The target was an anti-sigma factor antagonist from an Armatimonadota bacterium, possibly a single domain of the full protein. Its binding site lay across helices and adjoining loops, where nonpolar side chains were interspersed with polar ones and flanked by arginines.

Target sequence: MAEVSARGISAPVLSVAIVPCPKGHHLAAVSLRGELDRSNEEEARRVIDRCLSRGASSLVVDLGGLTFMDSSGINLLVRTYNTLMQRHGRLALVAPPGPVRRILEIVRLSPRVPIYNSLQHALADLGVPAPRAEPPPRPADSLHRRG

Starting design, a three-helix minibinder of 76 residues: SSEDEEIIERIEELAELRDRLFDLLIEKIEEGDEDSEEEIQEILDDLEYVINELVYIIYNHGEDEEIREVLDELVQ

Here is the predicted structure of the unmutated complex.
């Protein structure tokens, strides 16, 4: 009875996280979880803008954790797409089958903005070179230098 | 049913508005003009009602088989 008040009021409706990517700074990924609407769209926008200001030219927005999205989410995604197009970049979305995926399809963001079923597929398409036929390089020196 | 018919007619009306406004939106984005950002936002403001009405239908009626079929046709 009282638990709904403590849980529903104090917990954030939307969680936004930058996701570690296998490539460097030109590819970024952001994960959204919960409900995205007018009251919290700015939080997602700020995280996305931070990725873009750090030089991302390819961005994946993972919407797979959203249970709700309305026109505020479409506004955010269209404006992000516009920014990336002006930089000759790319936007990809993750939305498994469900209401969010249907909203994206009905407003016809696809195929201009490709929609993937999983983050792994999106990152593979945006960040993976052609299939490798050679043995991997020896890992004696880490490819991860300080950023 | 007669409720389904009313919802389907609304979807068709909303889809016509979507087609006109979204085509214009994409044209402005792909032109890349500096004035496009304000114009893009104006088009998004006009689309707000259309999108939110479609969102309402998807979340409240999207599991209805007849309505789902009509929504699927809009993607085609």
């Amino acid at each position: 009875m009282a638990e709904v008040s403590a849980r529903g009021i104090s917990a954030p409706v939307l969680s936004v996280a930058i996701v570690p990517c296998p490539k460097g700074h030109h590819l970024a990924a952001v994960s959204l979880r919960g409900e995205l609407d007018r009251s919290n769209e700015e939080e997602a926008r700020r995280v996305i803008d931070r990725c873009l200001s750090r030089g991302a030219s390819s961005l994946v927005v993972d919407l797979g954790g959203l249970t709700f999205m309305d026109s505020s989410g479409i506004n955010l995604l269209v404006r992000t797409y516009n920014t990336l197009m002006q930089r000759h970049g790319r936007l990809a979305l993750v939305a498994p089958p469900g209401p969010v995926r249907r909203i994206l399809e009905i407003v016809r963001l696809s195929p201009r903005v490709p929609i993937y079923n999983s983050l792994q597929h999106a990152l593979a398409d945006l960040g993976v070179p052609a299939p490798r036929a050679e043995p991997p390089p020896r890992p004696a020196d880490s490819l991860h230098r300080r950023g | 049913s007669s409720e389904d018919e009313e919802i389907i007619e609304r979807i068709e009306e909303l889809a016509e508005l979507r087609d006109r406004l979204f085509d214009l939106l994409i044209e402005k984005i792909e032109e890349g003009d500096e004035d496009s950002e304000e114009e893009i936002q104006e088009i998004l403001d006009d689309l707000e009602y259309v999108i939110n009405e479609l969102v309402y239908i998807i979340y409240n009626h999207g599991e209805d088989e007849e309505i789902r079929e009509v929504l699927d046709e809009l993607v085609q």

All structures were computed, and effects on binding were judged from those models rather than measured. Each round introduced mutations into the current lead, the best design up to that point.

Round 1 combined D19Y and L74R. Binder Asp19, in helix 1, formed a salt bridge with target Arg108, while binder Leu74, in helix 3, grazed target Ile106. Predicted binding was severely impaired. The variant could not be placed reliably on the target. Losing the charge pair or adding a positive charge near an arginine-rich surface could have been responsible.

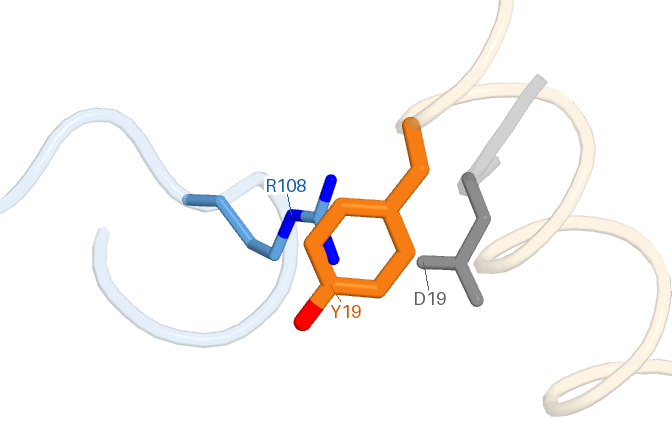
D19Y is shown beside target Arg108 in the earlier pose, with the old side chain gray, the new one orange and target residues blue. Dashes in these pictures mark polar contacts in a single prediction; some don't hold up in repeat predictions, and the text doesn't count them.

Round 2 made the mutation F22R in helix 1, where the phenylalanine rested against target Val107, Arg108 and Leu109. Computationally, the variant bound far less favorably than the current lead. No dependable pose emerged, plausibly because a charged group had replaced a ring on a partly hydrophobic patch.

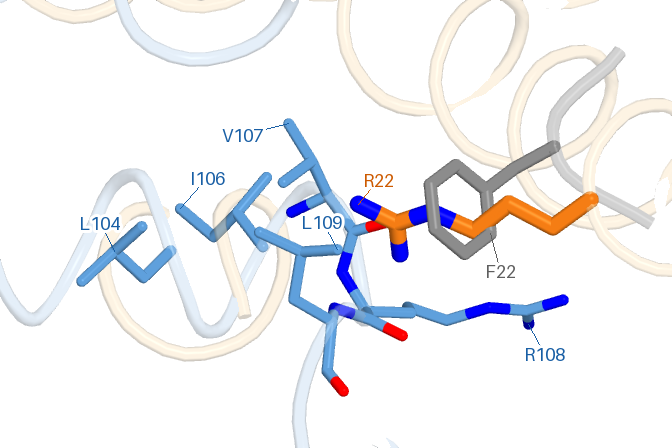
F22R is overlaid on the earlier pose near target Val107, Arg108 and Leu109.

Round 3 tested Q41M in helix 2, at a glutamine hydrogen-bonded to target Arg79. The predicted outcome was a large loss, and the binder's placement became uncertain. Methionine is a poor hydrogen-bond partner, so a polar side chain may have mattered here.

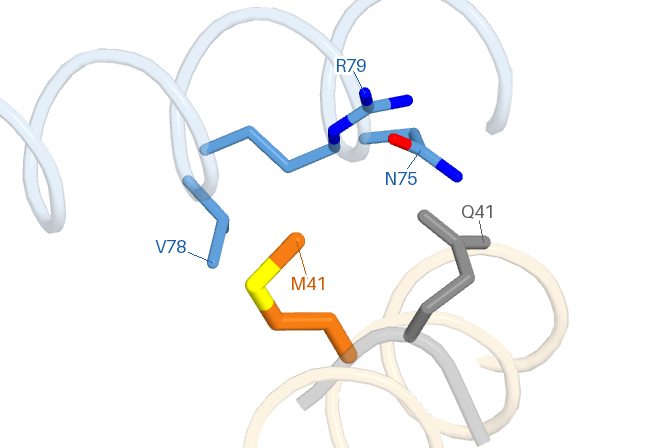
Q41M is overlaid on the earlier pose near target Asn75, Val78 and Arg79.

Round 4 paired E30D with L44E. Binder Glu30, in helix 1, made a salt bridge to target Arg112, and binder Leu44, in helix 2, lay against target Asn75, Val78 and Arg79. Modelled binding was greatly weakened. The pose shifted and neither new residue held a consistent contact. Aspartate's shorter reach and the replacement of leucine by a charge were both possible causes.

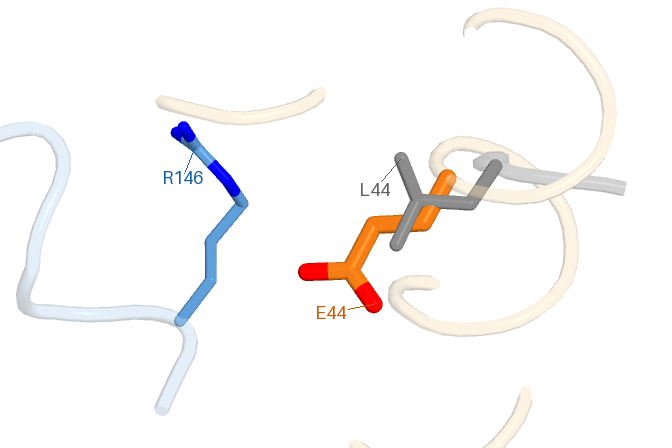
L44E is shown with target Arg146, with the old binder superimposed on the new pose.

Round 5 introduced R68E and D72W in helix 3. Both original residues met target Arg102, Arg68 as a neighboring like charge and Asp72 through a salt bridge. The variant was predicted to bind much worse than the current lead, and its pose was unreliable. Any relief of repulsion may have been outweighed by the lost bridge or tryptophan's bulk.

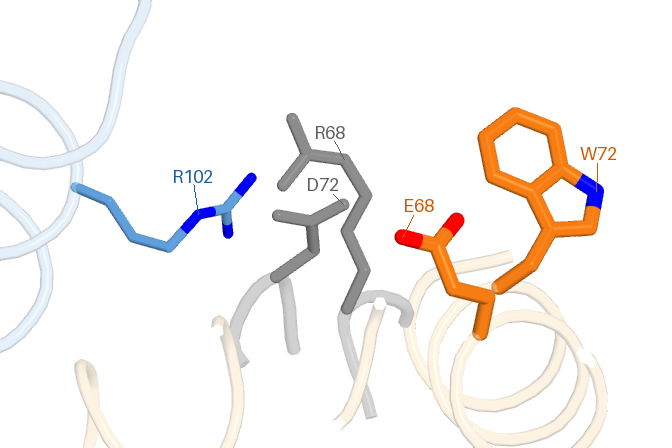
R68E and D72W are overlaid on the earlier pose beside target Arg102.

Round 6 made N52E in helix 2, where the asparagine formed hydrogen bonds with target Ser71, including its backbone. The computed outcome was an improvement, and this variant became the current lead. Glu52 simply leaned against Ser71, while binder Glu37 gained a hydrogen bond to target Gln86. The local contacts did not explain the gain, although a small resettling of the binder may have contributed.

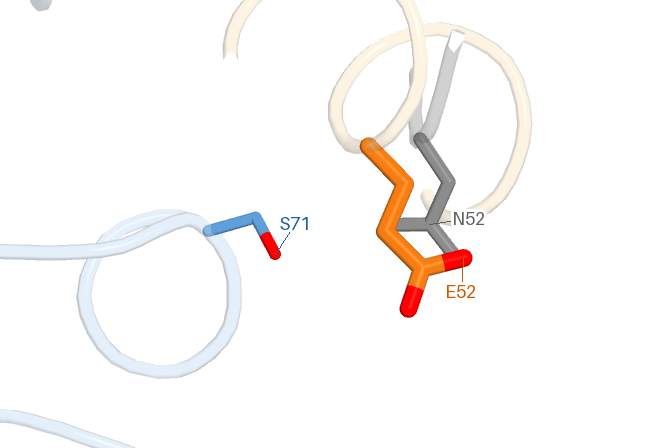
N52E is shown beside target Ser71, with the old binder superimposed on the new pose.

Round 7 combined R18I and I26E in helix 1. Binder Arg18 hydrogen-bonded to the backbone of target Ile106 and touched Val107 and the like-charged Arg108, while binder Ile26 lay against target Arg112. Predicted binding improved, and both mutations joined N52E in the current lead. Ile18 kept the packing on Val107 and Arg108 without the positive charge. Glu26 formed a salt bridge with Arg112 and a hydrogen bond with target Tyr81, and binder Asp19 now reached Arg112 too. Better charge matching was the likely reason, though neither mutation was tested alone.

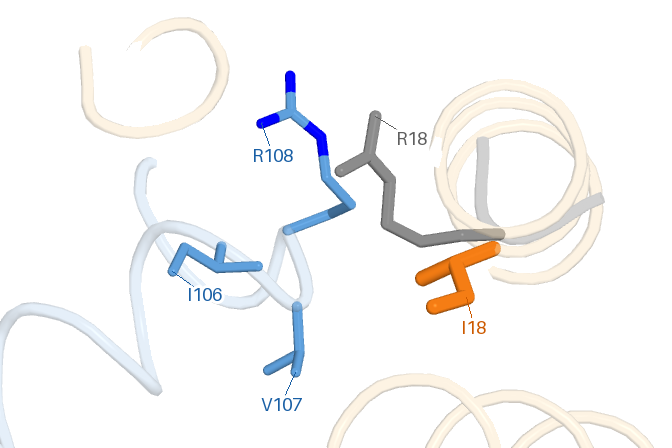
R18I is shown with target Ile106, Val107 and Arg108.

Round 8 tested F22M and V55Q. Binder Phe22 now nestled among target Val78, Tyr81, Leu109 and Arg112, and binder Val55, in helix 2, touched target Ser71. Computationally, the variant bound less favorably than the current lead. Met22 retained only Tyr81 and Arg112, while Gln55 gained hydrogen bonds to the backbone of target Met69 and Ser71. Those bonds apparently did not make up for the packing lost at position 22 and elsewhere.

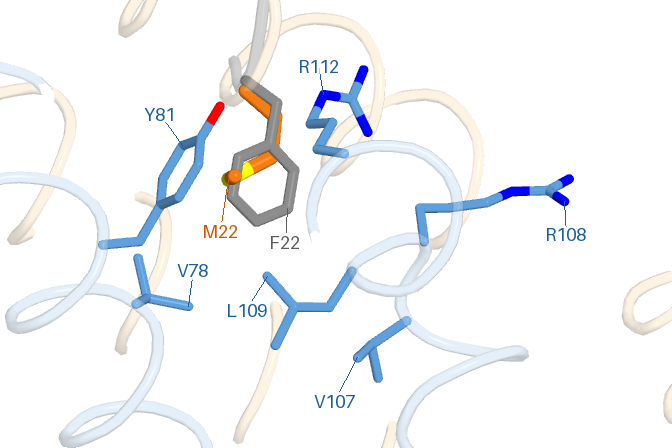
F22M is shown among target Val78, Tyr81, Leu109 and Arg112.

Round 9 paired Q41E with E48N in helix 2. Binder Gln41 by now only brushed target Arg79, whereas binder Glu48 formed a salt bridge with it and touched target Asn75. The predicted outcome was essentially no change, so the current lead stayed. Asn48 kept the Asn75 contact and Glu41 took over the bridge, suggesting that one acid could stand in for the other.

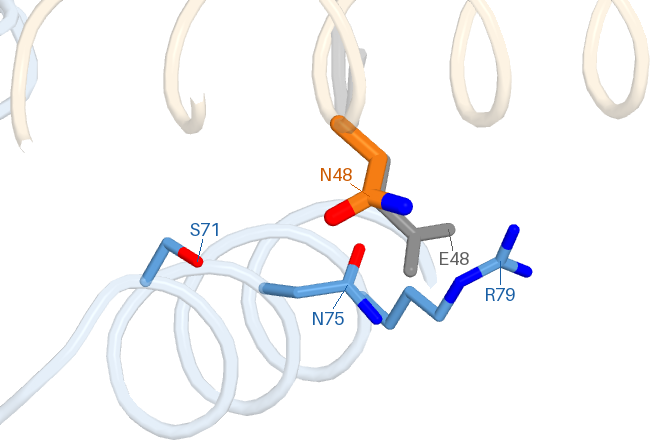
E48N is shown with target Ser71, Asn75 and Arg79.

Round 10 introduced F22H and D45Q, replacing the ring beside target Val78, Tyr81, Leu109 and Arg112 and a helix 2 acid paired with target Arg79. Modelled binding was strongly impaired. His22 touched Leu109 and bonded to the backbone of target Arg108 but lost the other partners, and Gln45 made no lasting contact. Either mutation could have contributed, although the result again suggested that position 22 needed a large hydrophobic ring.

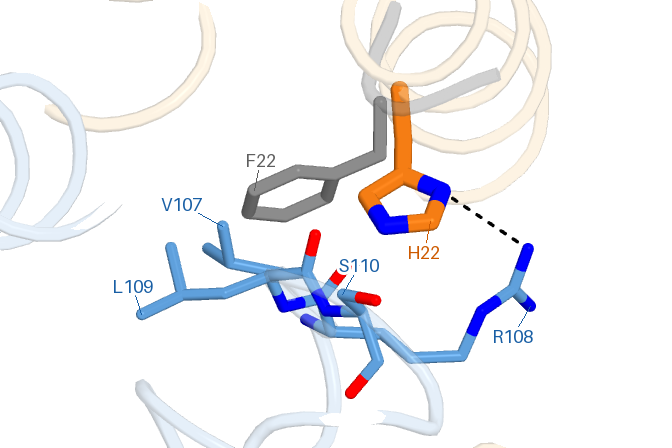
F22H is shown near target Val107, Arg108 and Leu109, with the old binder superimposed on the new pose.

Round 11 made I29S in helix 1, where the isoleucine contacted target Asn82, Met85 and Gln86. The variant was predicted to bind comparably to the current lead and was not retained. Ser29 hydrogen-bonded to Asn82 and still touched Met85, and binder Leu25 came to rest against both. This largely polar patch seemed to accept a hydrogen bond in place of bulk.

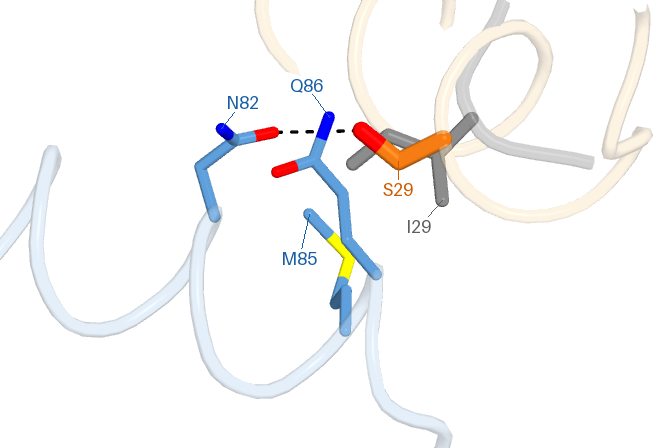
I29S is shown with target Asn82, Met85 and Gln86.

Round 12 combined L25Y and I51K. Binder Leu25, in helix 1, lay against target Tyr81, and binder Ile51, in helix 2, against target Ile74 and Val107. The computed outcome was a large loss, with no trustworthy pose. Burying lysine against nonpolar side chains would be costly, though the larger tyrosine may also have interfered.

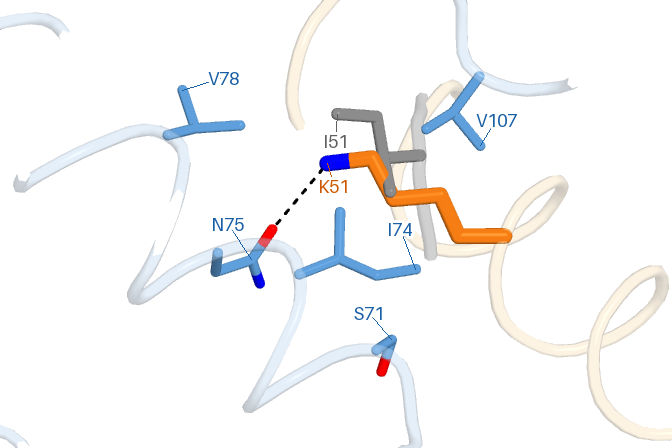
I51K is shown with target Ile74, Val78 and Val107 and their neighbors.

Round 13 tested R20E and Q41E. Binder Arg20, in helix 1, had no regular target partner, and binder Gln41 grazed target Arg79. Predicted binding was preserved, and the current lead was kept. Glu20 stayed out of contact while Glu41 bridged to Arg79. That arginine already paired with binder Asp45 and Glu48, so another acid probably added little.

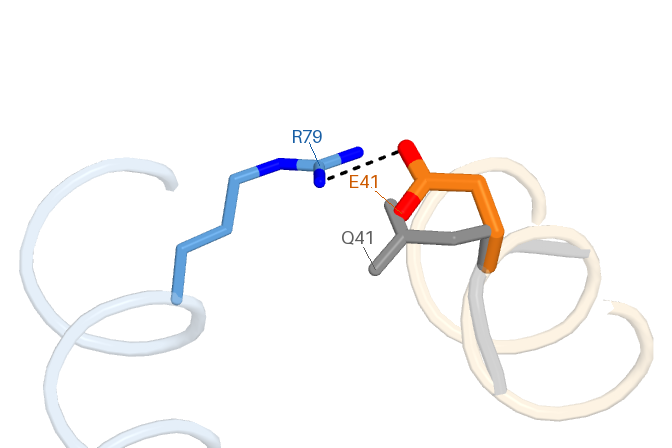
Q41E is shown beside target Arg79, with the old binder superimposed on the new pose.

Round 14 paired I18S with Y59R. Binder Ile18 touched target Val107 and Arg108, while binder Tyr59, in helix 2, touched target Ala6, Phe68 and Ile103 and hydrogen-bonded to the Met69 backbone. Computationally, the variant bound about as well as the current lead, which remained in place. Ser18 bonded to the Val107 backbone, and Arg59 kept the Phe68 and Met69 contacts, which may have sufficed.

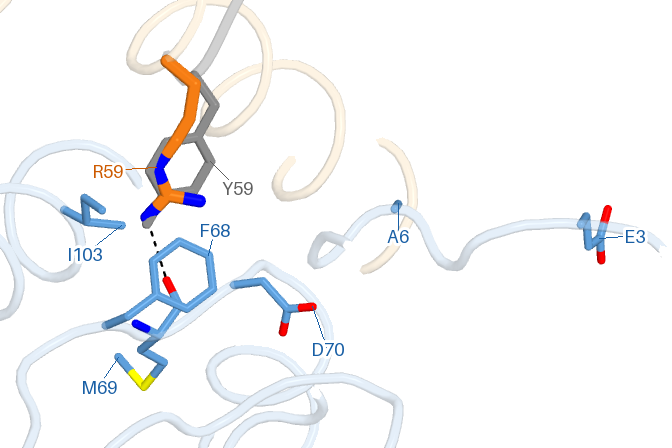
Y59R is shown with target Ala6, Phe68, Met69 and Ile103.

Round 15 made D23N in helix 1, at an aspartate salt-bridged to target Arg112. The predicted outcome was no real change, and the mutation was not carried forward. Asn23 hydrogen-bonded to the same arginine. Binder Asp19 and Glu26 probably supplied enough negative charge already.

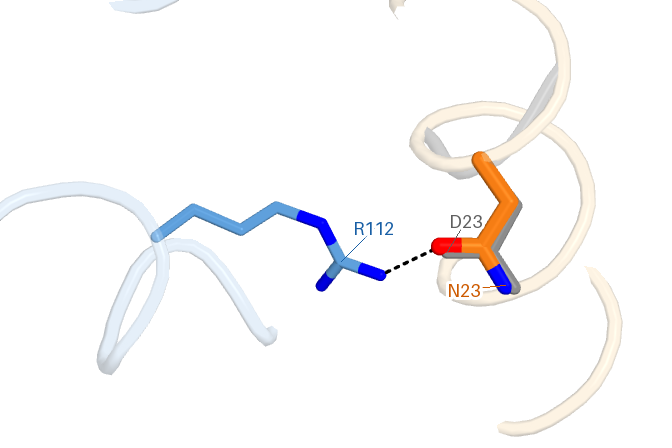
D23N is shown beside target Arg112.

Round 16 introduced A15R and D23Y in helix 1. Binder Ala15 scarcely reached target Arg108, and binder Asp23 paired with target Arg112. Modelled binding was maintained, leaving the current lead unchanged. Arg15 bonded to the backbone of target Glu105 and Ile106, perhaps offsetting its closeness to the like-charged Arg108. Tyr23 made no stable contact, again suggesting that the Asp23 bridge was dispensable.

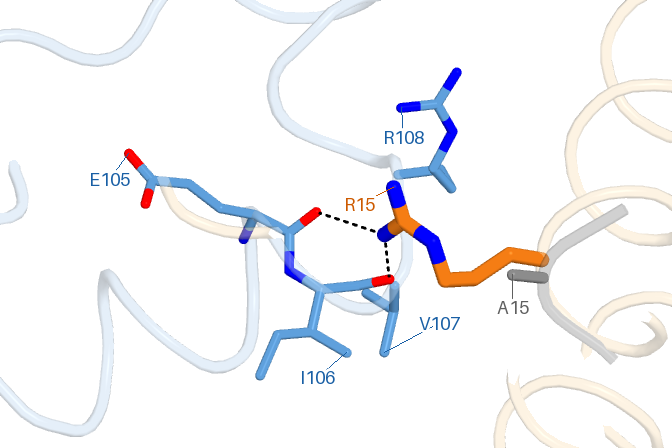
A15R is shown with target Glu105, Ile106, Val107 and Arg108.

Round 17 combined L44E and L47Y in helix 2. Binder Leu44 now rested on target Asn82, and binder Leu47 made only slight contact with target Val78. The variant was predicted to bind far less favorably than the current lead. Glu44 bridged to target Arg79 and hydrogen-bonded to Asn82, and Tyr47 lay against Val78, but several contacts elsewhere disappeared. Crowding or partial burial of the acid may have been responsible. Both variants carrying L44E fared badly, though each had a second mutation.

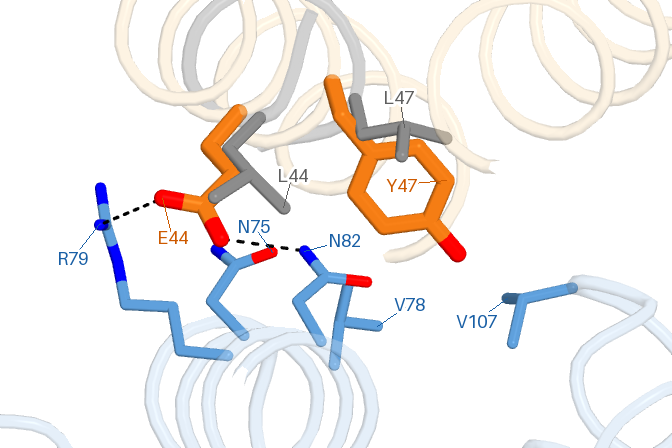
L44E and L47Y are shown with target Val78, Arg79 and Asn82.

Round 18 tested L25Y alone, replacing the leucine beside target Tyr81. The computed outcome was a loss. Tyr25 kept that contact and hydrogen-bonded to target Asn82, but binder Ile29 lost Asn82 and binder Glu37 lost target Gln86, as though the ring had displaced its neighbors. The milder decline than in round 12 implied that I51K had added substantial harm there.

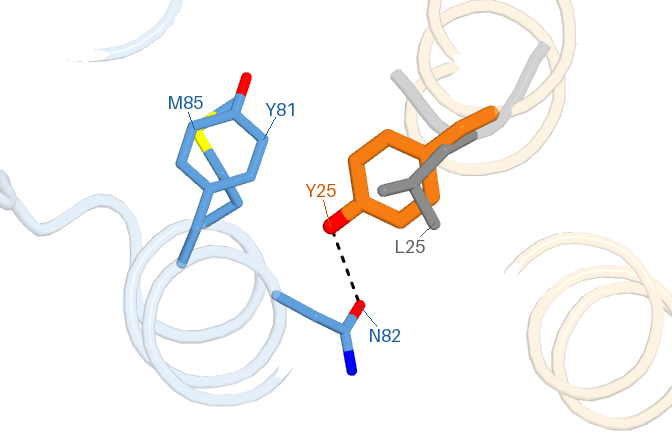
L25Y is shown with target Tyr81, Asn82 and Met85.

The best design overall was the round 7 variant, carrying R18I, I26E and N52E. It had a confidently modelled interface and was predicted to bind far better than the starting design.

Final sequence: SSEDEEIIERIEELAELIDRLFDLLEEKIEEGDEDSEEEIQEILDDLEYVIEELVYIIYNHGEDEEIREVLDELVQ

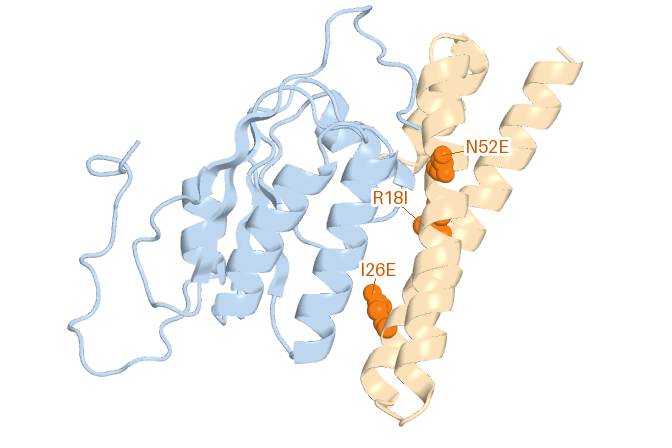
The final complex is shown with the target pale blue, the binder pale orange and the mutated side chains as orange spheres.

The predictions favored a hydrophobic center bordered by acids. At the center, binder Phe22 met target Val78, Tyr81 and Leu109, and no variant replacing it held up. Leucine suited position 25 better than tyrosine, and binder Ile51 covered target Ile74 and Val107. Binder Leu54, Ile58, Leu71, Leu74 and Val75 surrounded target Ile106, although none was tested individually.

Around this center, the models favored acids facing the target's arginines: binder Asp19 for Arg108 and Arg112, Glu26 for Arg112, Asp45 and Glu48 for Arg79, and Asp72 for Arg102. They also preferred glutamate to asparagine at binder position 52, and appeared to suit an uncharged residue at 18 and a polar one at 41. Positions 23, 29 and 59 tolerated change. The predictions argued against placing charges at binder positions 22 and 51, and probably 44, and against giving up central packing for extra hydrogen bonds.